The target is acylphosphatase from Lachnospiraceae.

Target sequence: MTIRRYYKVYGEVQAVGFRHFSKVVADEYHLTGYVRNEYDGSVTIEVQGEEDIVRNFLEEVEKVSYHIEISRFSWENLAICSQETSFSIL

Starting minibinder sequence: QVDREELERKLKILKENNLPFVGYVPLADGVDPEEVALEVFELSERYIRSQGSRKRVVMPHRTVIEEVDGVPRRFLVFNISLKPRKGSRRASQ

The two are predicted to dock like this:
Amino acid sequence: MTIRRYYKVYGEVQAVGFRHFSKVVADEYHLTGYVRNEYDGSVTIEVQGEEDIVRNFLEEVEKVSYHIEISRFSWENLAICSQETSFSIL
Amino acid sequence: QVDREELERKLKILKENNLPFVGYVPLADGVDPEEVALEVFELSERYIRSQGSRKRVVMPHRTVIEEVDGVPRRFLVFNISLKPRKGSRRASQ
């Protein structure tokens, strides 16, 4: 089942390759969406694709680099965007 | 509106038994859920460190709206678990 999810992520998540590795993981699993650094030091992600992968997305990204360390995050399920075909670093 | 005594009681159980838990904090009108989440997170980190643990708090959270006596009320819902700390200041890739 395809789902779309919003994440706002705090921790060791800026200047540690988090956006790059988010794109790598998203492309590997054919997910669409975006990742953006925020001025408050958090990272915003919307990610869409296969439900099990989307639900585990942050864990998959954190595994790729030991410099990434997620402390807390908020999340919400969102409506599907059927026109989206890629995952973008914003 | 964080009940510190209840939070610390659950954190003690988590530390002693490795039992993650779910918590709820009612959110007064106009209160930023992210500020409350940060407060819960910081209190939890301080408590766990004060108990001699070297693990870190990991806290997913979301805001939900539930009806209480016919009135919509906002709550911060959070989950707390402990994970080992990762390696530190290695060069990035």
């Amino acid at each position: 089942m395809t789902i779309r999810r919003y994440y706002k992520v705090y921790g060791e998540v800026q200047a540690v390759g988090f956006r790059h590795f988010s794109k790598v993981v998203a492309d590997e699993y054919h997910l669409t969406g975006y990742v953006r650094n925020e001025y408050d030091g958090s990272v915003t992600i919307e990610v869409q694709g296969e439900e099990d992968i989307v639900r585990n997305f942050l864990e998959e990204v954190e595994k790729v680099s030991y410099h990434i360390e997620i402390s807390r995050f908020s999340w919400e399920n969102l409506a599907i965007c059927s026109q989206e075909t890629s995952f973008s670093i914003l | 509106q964080v009940d510190r005594e209840e939070l610390e009681r659950k954190l003690k159980i988590l530390k002693e038994n490795n039992l993650p838990f779910v918590g709820y904090v009612p959110l007064a009108d106009g209160v930023d859920p992210e500020e409350v989440a940060l407060e819960v997170f910081e209190l939890s980190e301080r408590y766990i460190r004060s108990q001699g643990s070297r693990k870190r708090v990991v806290m997913p959270h979301r805001t939900v709206i539930e009806e209480v006596d016919g009135v919509p009320r906002r709550f911060l819902v959070f989950n707390i678990s402990l994970k080992p700390r990762k390696g530190s200041r290695r060069a990035s890739q």

All structures and changes in binding described here are computed predictions, not measurements.

## Candidate 1: H61W

H61W, in the binder's second strand, is predicted to bind more weakly than the starting design, which serves as the reference. Tryptophan keeps the backbone hydrogen bonds to target F73 and W75 but loses histidine's hydrogen bond to target R72. Binder E34 also lets go of target R72 and S74 and pairs with target K8, suggesting that the larger ring disrupts a shared polar network.

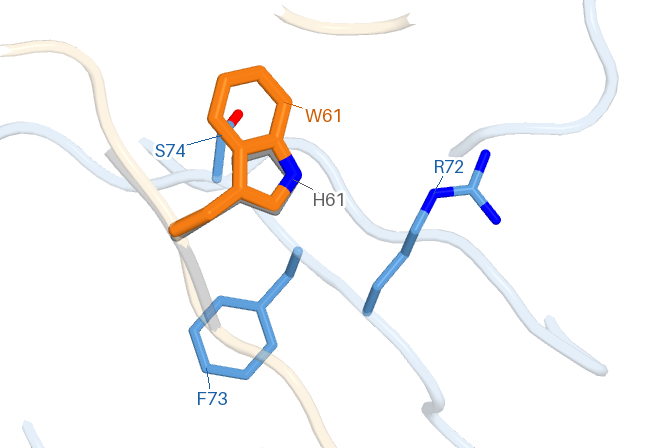
H61W, with the old side chain in gray, the new one in orange and target R72, F73 and S74 in blue. In every panel, a dashed line is a polar contact in that particular model; the description keeps to bonds found in a majority of the models.

## Candidate 2: R62H

One position along the strand, R62H has a positive predicted effect. Histidine rests against target W75 as arginine did, but gives up a salt bridge to target E76. No new contact explains the gain, though that bridge appears dispensable. R62H is carried forward in the new reference.

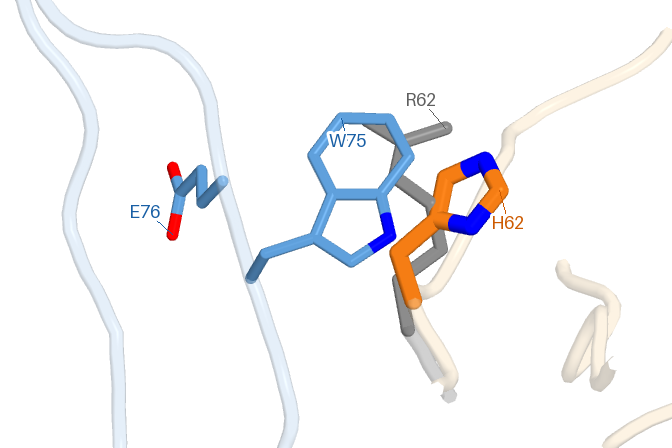
R62H beside target W75 and E76.

## Candidate 3: H61R and G87A

Combining H61R in the second strand with G87A in a loop ranks far lower than the reference. The binder adopts a different pose: position 61 loses its backbone pairing with target F73 and W75, and its backbone bonds to target R36 instead. Position 87 loses a slight contact with target Y66. The lost strand pairing is a plausible cause, but the two mutations' effects cannot be separated.

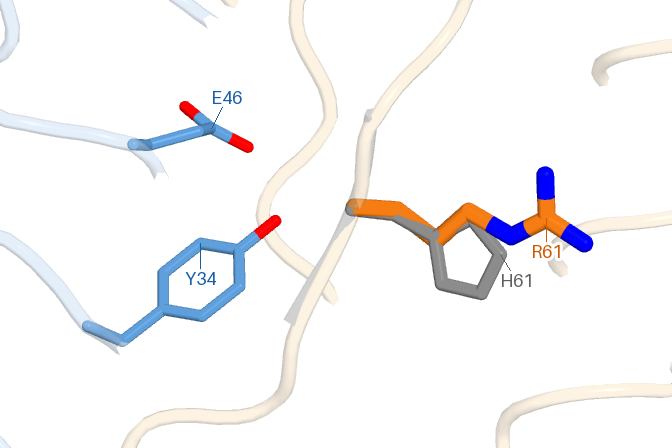
H61R near target Y34 and E46, with the old binder laid onto the new pose.

## Candidate 4: M59Q and R85Q

With M59Q in the second strand and R85Q in a loop, the design comes out behind in the prediction. Glutamine at 59 preserves the backbone bonds to target S71 and F73 but no longer lies against target R72, which also loses its hydrogen bond to binder H61. Position 85 only grazes target E69 either way. Methionine may better suit the hydrocarbon stretch of the arginine side chain, although R85Q could contribute.

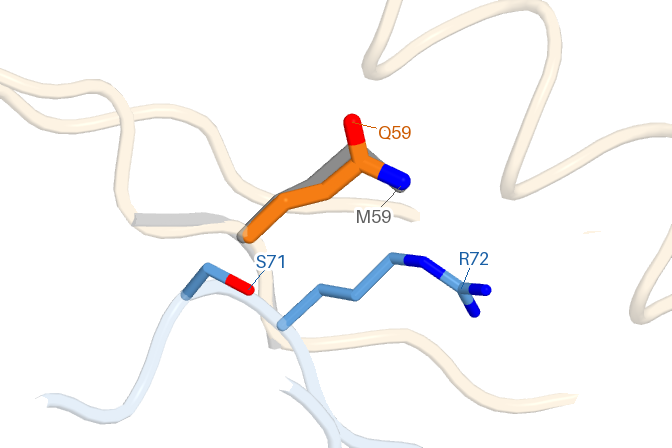
M59Q with target S71 and R72.

## Candidate 5: M59H and P60W

The neighboring strand mutations M59H and P60W are expected to give a much weaker binder. Histidine retains methionine's contacts, and tryptophan reaches target W75 as well as the F73 that proline touched. However, binder H61 loses its hydrogen bond to target R72 and its packing against target F73. The new rings may crowd the strand, though neither can be blamed individually.

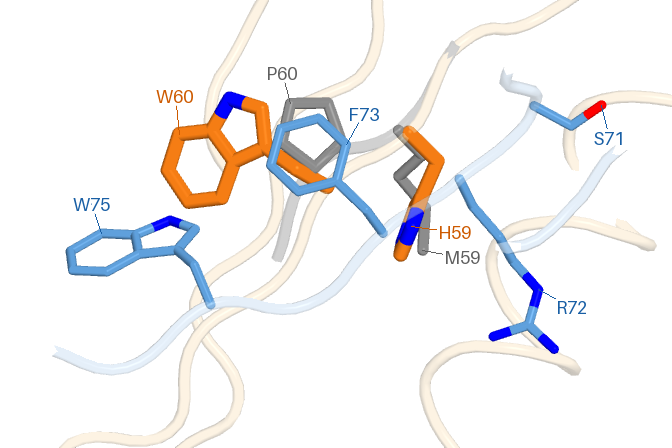
M59H and P60W alongside target S71, R72, F73 and W75.

## Candidate 6: H61W

Made on the reference that carries R62H, H61W has a large negative predicted effect. Backbone pairing survives, but the hydrogen bond to target R72 and the packing against target F73 disappear. Binder E34 again leaves target R72 and S74 for K8, and now also sits near the like charge of target D40. That repulsion may add to the cost.

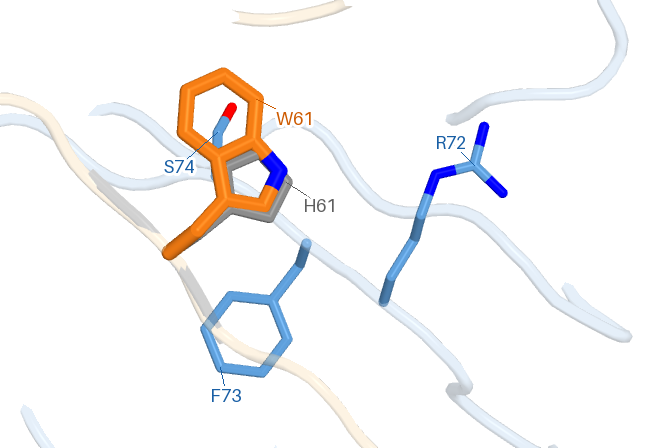
H61W facing target R72, F73 and S74.

## Candidate 7: R89S

R89S, in the loop near the binder's C-terminus, leaves predicted binding about the same. Arginine only brushes target Y66, and serine makes no lasting contact, so there seems to be little to lose here. The reference keeps R89.

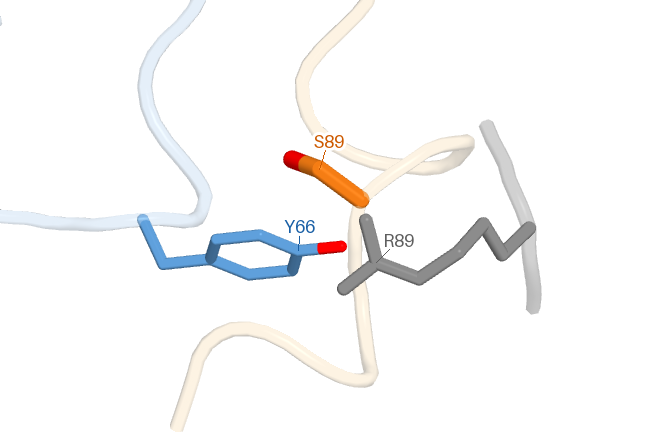
R89S near target Y66, with the old binder superimposed on the new pose.

## Candidate 8: R56H and R85Q

R56H in the second strand, together with the loop mutation R85Q, ranks lower. Binder R56 forms salt bridges with target E62 and E69, lies along E69 and hydrogen-bonds to the backbone of target I70. The shorter, mostly neutral histidine retains only faint contact with E69 and I70. Position 85 remains at the fringe of the interface, so the contacts point toward R56H, without isolating it.

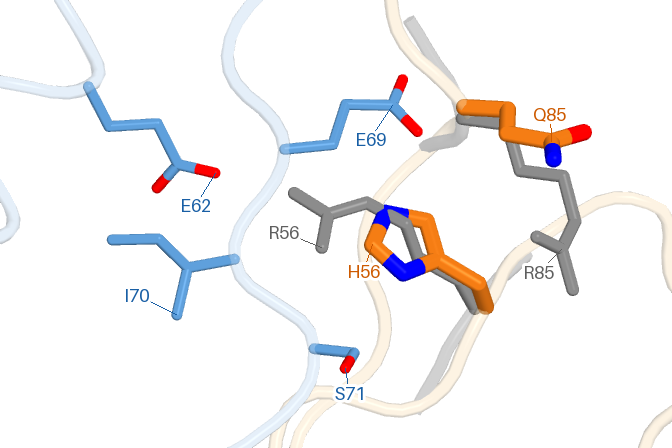
R56H and R85Q with target E62, E69, I70 and S71.

## Candidate 9: F41M

In the binder's second helix, F41M is predicted to weaken binding. Methionine touches target S71 and R72 just as phenylalanine does, but binder L38 loses contact with target R72, and binder K83 loses its salt bridge to target E62. A flat, rigid ring may seat the helix better than a flexible chain does.

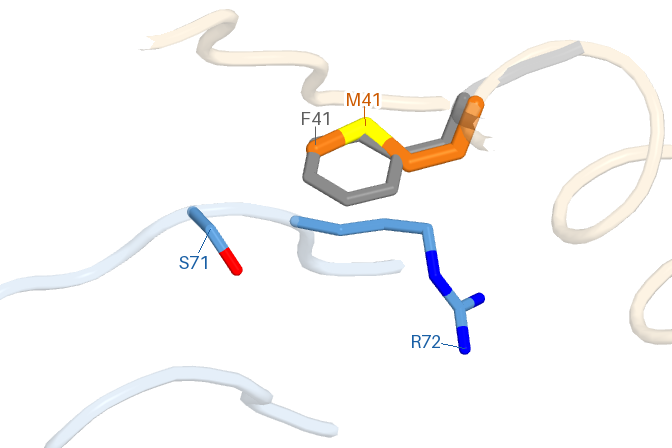
F41M against target S71 and R72.

## Candidate 10: L38Q and V58N

L38Q in the second helix and V58N in the second strand together come out far behind in the prediction. Glutamine replaces leucine's nonpolar contact with target R72 by a hydrogen bond, while position 58 stays only marginally in touch with target I70 and S71. These small changes hardly explain so large a drop. Both mutations make a hydrophobic side chain polar, which might disturb the binder's own packing.

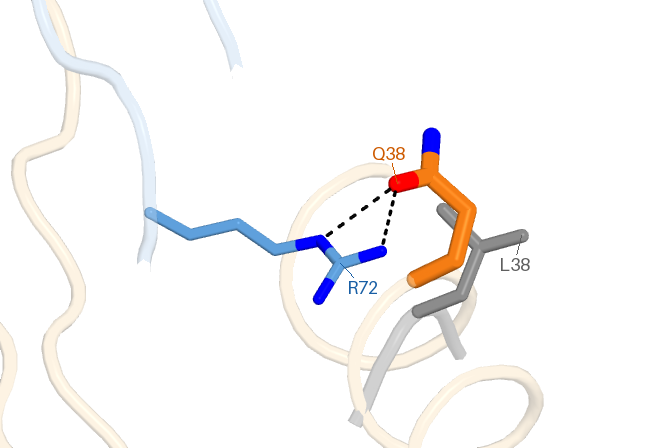
L38Q next to target R72.

## Candidate 11: R56K

R56K, which keeps the positive charge at this strand position, has a negative predicted effect. Lysine maintains the salt bridge to target E62 and the bond to the backbone of target I70, but loses both charge pairing and packing with target E69. Binder L38 also slips off target R72. Charge alone apparently cannot stand in for arginine's fit.

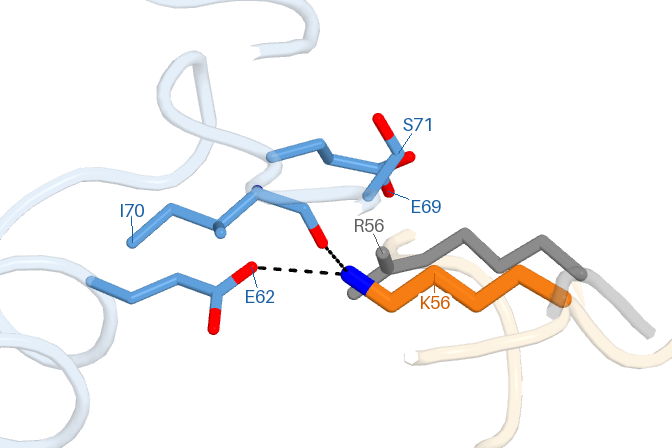
R56K among target E62, E69, I70 and S71.

## Candidate 12: E34K

The charge reversal E34K, in the second helix, ranks far lower. Glutamate hydrogen-bonds to target Y10 and S74 and forms a salt bridge with target R72, whereas lysine finds no stable partner. Binder H61 loses its bond to R72 too, and a new salt bridge from binder R89 to target E12 does not compensate. The glutamate probably helps hold the target's arginine where other binder residues can reach it.

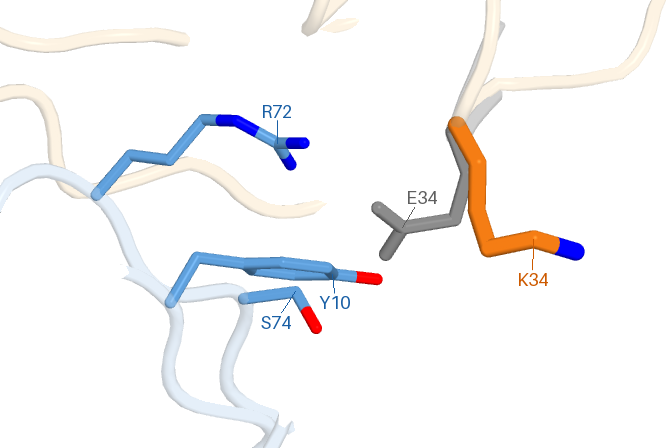
E34K with target Y10, R72 and S74.

## Candidate 13: E34Y

At the same position, E34Y is predicted to bind much more weakly. Tyrosine leans on target K8 and S74 and still hydrogen-bonds to S74, but the links to target Y10 and R72 are gone, as is the bond from binder H61 to R72. Together with E34K, this suggests that the site calls for a carboxylate, which can accept several hydrogen bonds while balancing a positive charge.

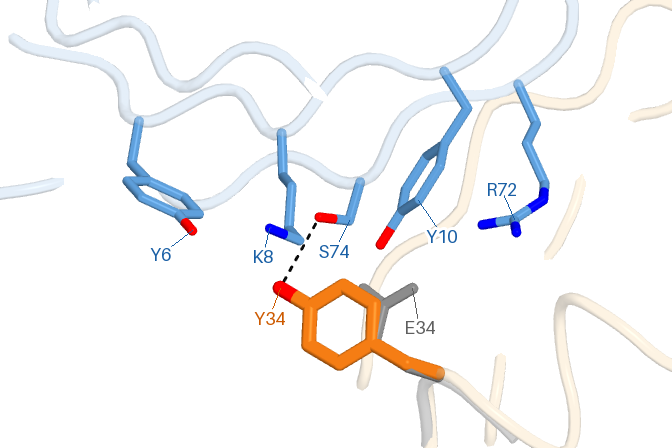
E34Y surrounded by target Y6, K8, Y10, R72 and S74.

## Candidate 14: R56L

R56L ranks about level with the reference and is not adopted. Leucine gives up arginine's salt bridges and hydrogen bond, yet fits against target E69 and S71. Arginine and leucine both lie closely against E69, while lysine and histidine do not, so packing may matter more than charge here. Exposed salt bridges often contribute little because water competes for both partners.

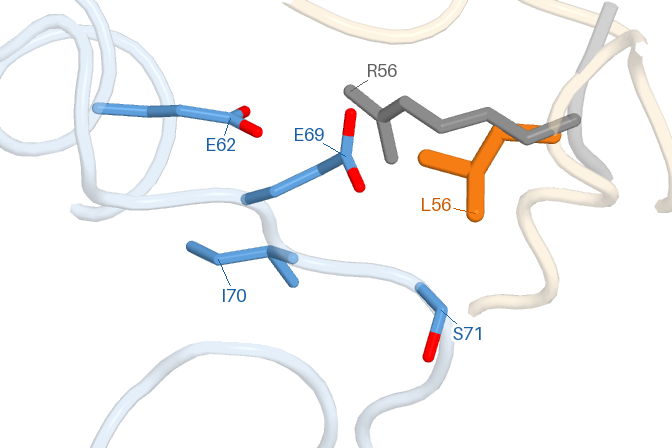
R56L beside target E62, E69, I70 and S71.

## Candidate 15: L38T

The helix mutation L38T is expected to yield a weaker binder. As glutamine did, threonine exchanges leucine's packing against target R72 for a hydrogen bond, and here the salt bridge between binder K83 and target E62 also disappears. An extra bond to an arginine that already has polar partners may not repay the cost of shedding water.

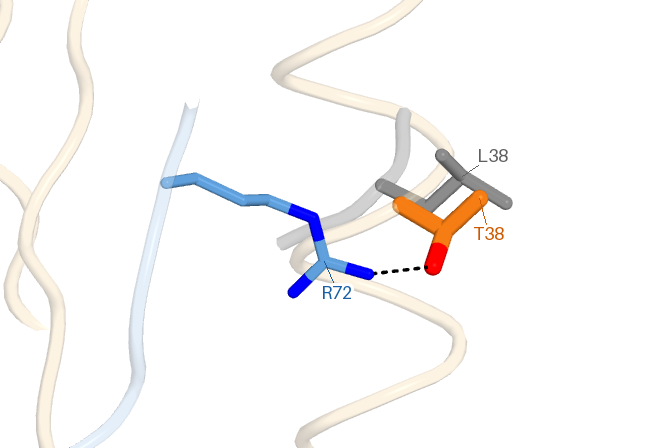
L38T near target R72.

## Candidate 16: L38R and P60G

L38R in the second helix, paired with P60G in the second strand, comes out ahead in the prediction. Both positions loosen their hold: the new arginine only skims target R72, and glycine scarcely reaches target F73. Meanwhile, binder H61 settles against R72, but it also does so in lower-ranking candidates, so the contacts do not explain the gain. Removing proline may let the strand relax, though neither mutation is tested alone. Both are carried forward with R62H in the new reference.

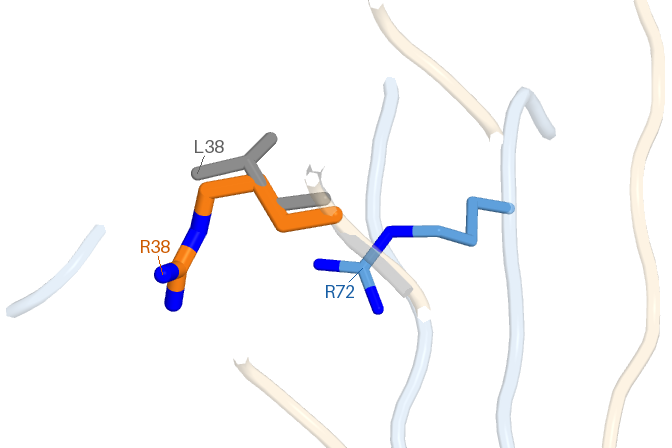
L38R beside target R72.

## Candidate 17: V25I and H61W

V25I in the first strand plus H61W in the second has a negative predicted effect. Position 25 makes no sustained target contact with either side chain. Tryptophan at 61 loses histidine's contacts with target R72 and its packing against target F73, while binder E34 and M59 also disengage from R72. The resemblance to H61W alone makes that mutation the likely cause.

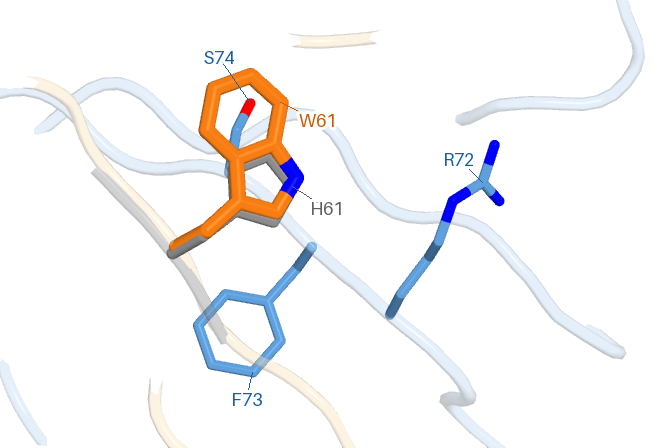
H61W with target R72, F73 and S74.

## Candidate 18: R89S

On the updated reference, R89S has essentially no predicted effect. Once more, only a glancing contact with target Y66 is lost, consistent with this part of the loop contributing little. The mutation is not kept.

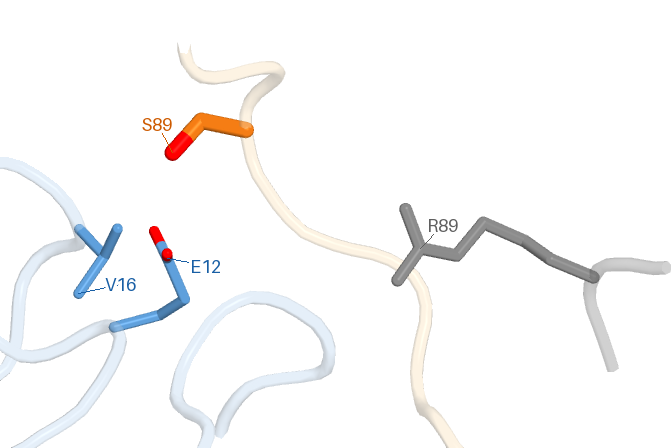
R89S with target E12 and V16, the old binder overlaid on the new pose.

## Candidate 19: R90S

The adjacent loop mutation R90S is predicted to bind about as tightly as the reference. Neither arginine nor serine engages the target consistently, which probably explains why the charge makes little difference. The reference is unchanged.

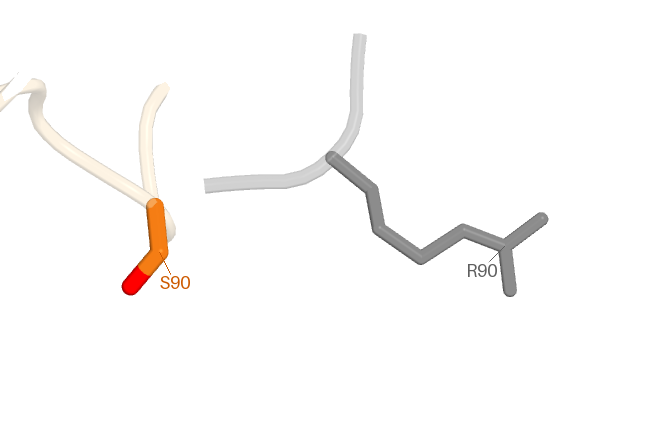
R90S, with the old binder laid onto the new pose and no target residue close enough to draw.

## What the predictions favor

The best design overall is candidate 16, which carries L38R, P60G and R62H. It is predicted to bind more tightly than the starting design, and its interface is modeled with confidence.

Final sequence: QVDREELERKLKILKENNLPFVGYVPLADGVDPEEVAREVFELSERYIRSQGSRKRVVMGHHTVIEEVDGVPRRFLVFNISLKPRKGSRRASQ

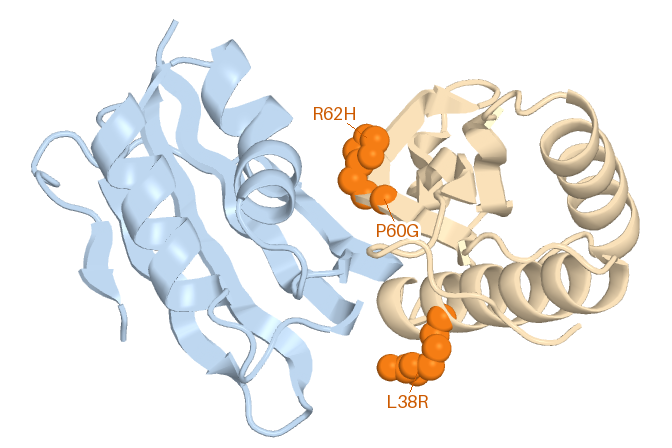
The whole final complex, with the target in pale blue, the binder in pale orange and the side chains changed by L38R, P60G and R62H as orange spheres.

The predictions favor a binder strand that pairs, through the backbone of positions 59 and 61, with target S71, F73 and W75, while side chains gather around target R72. On the binder, that means glutamate at 34 to balance the arginine and bond to target Y10 and S74, a compact hydrogen-bonding histidine at 61, an aromatic ring at 41 and probably methionine at 59.

Binder position 56 does best with a side chain that fits against target E69, either arginine or leucine, and position 62 favors histidine over arginine beside target W75. Binder K83 pairs with target E62, and binder K86 bonds to the backbone of target E62, S65 and I68, although neither lysine is tested by mutation. Arginine at 38 and glycine at 60 are supported only as a pair, and binder positions 89 and 90 each tolerate serine.

The predictions argue against removing the binder's negative charge at 34, enlarging 61, or placing methionine at 41, lysine at 56 or threonine at 38. They also disfavor the pairs M59H with P60W and L38Q with V58N. Above all, they favor preserving the network that joins binder E34 and H61 to target R72 over adding contacts at its expense.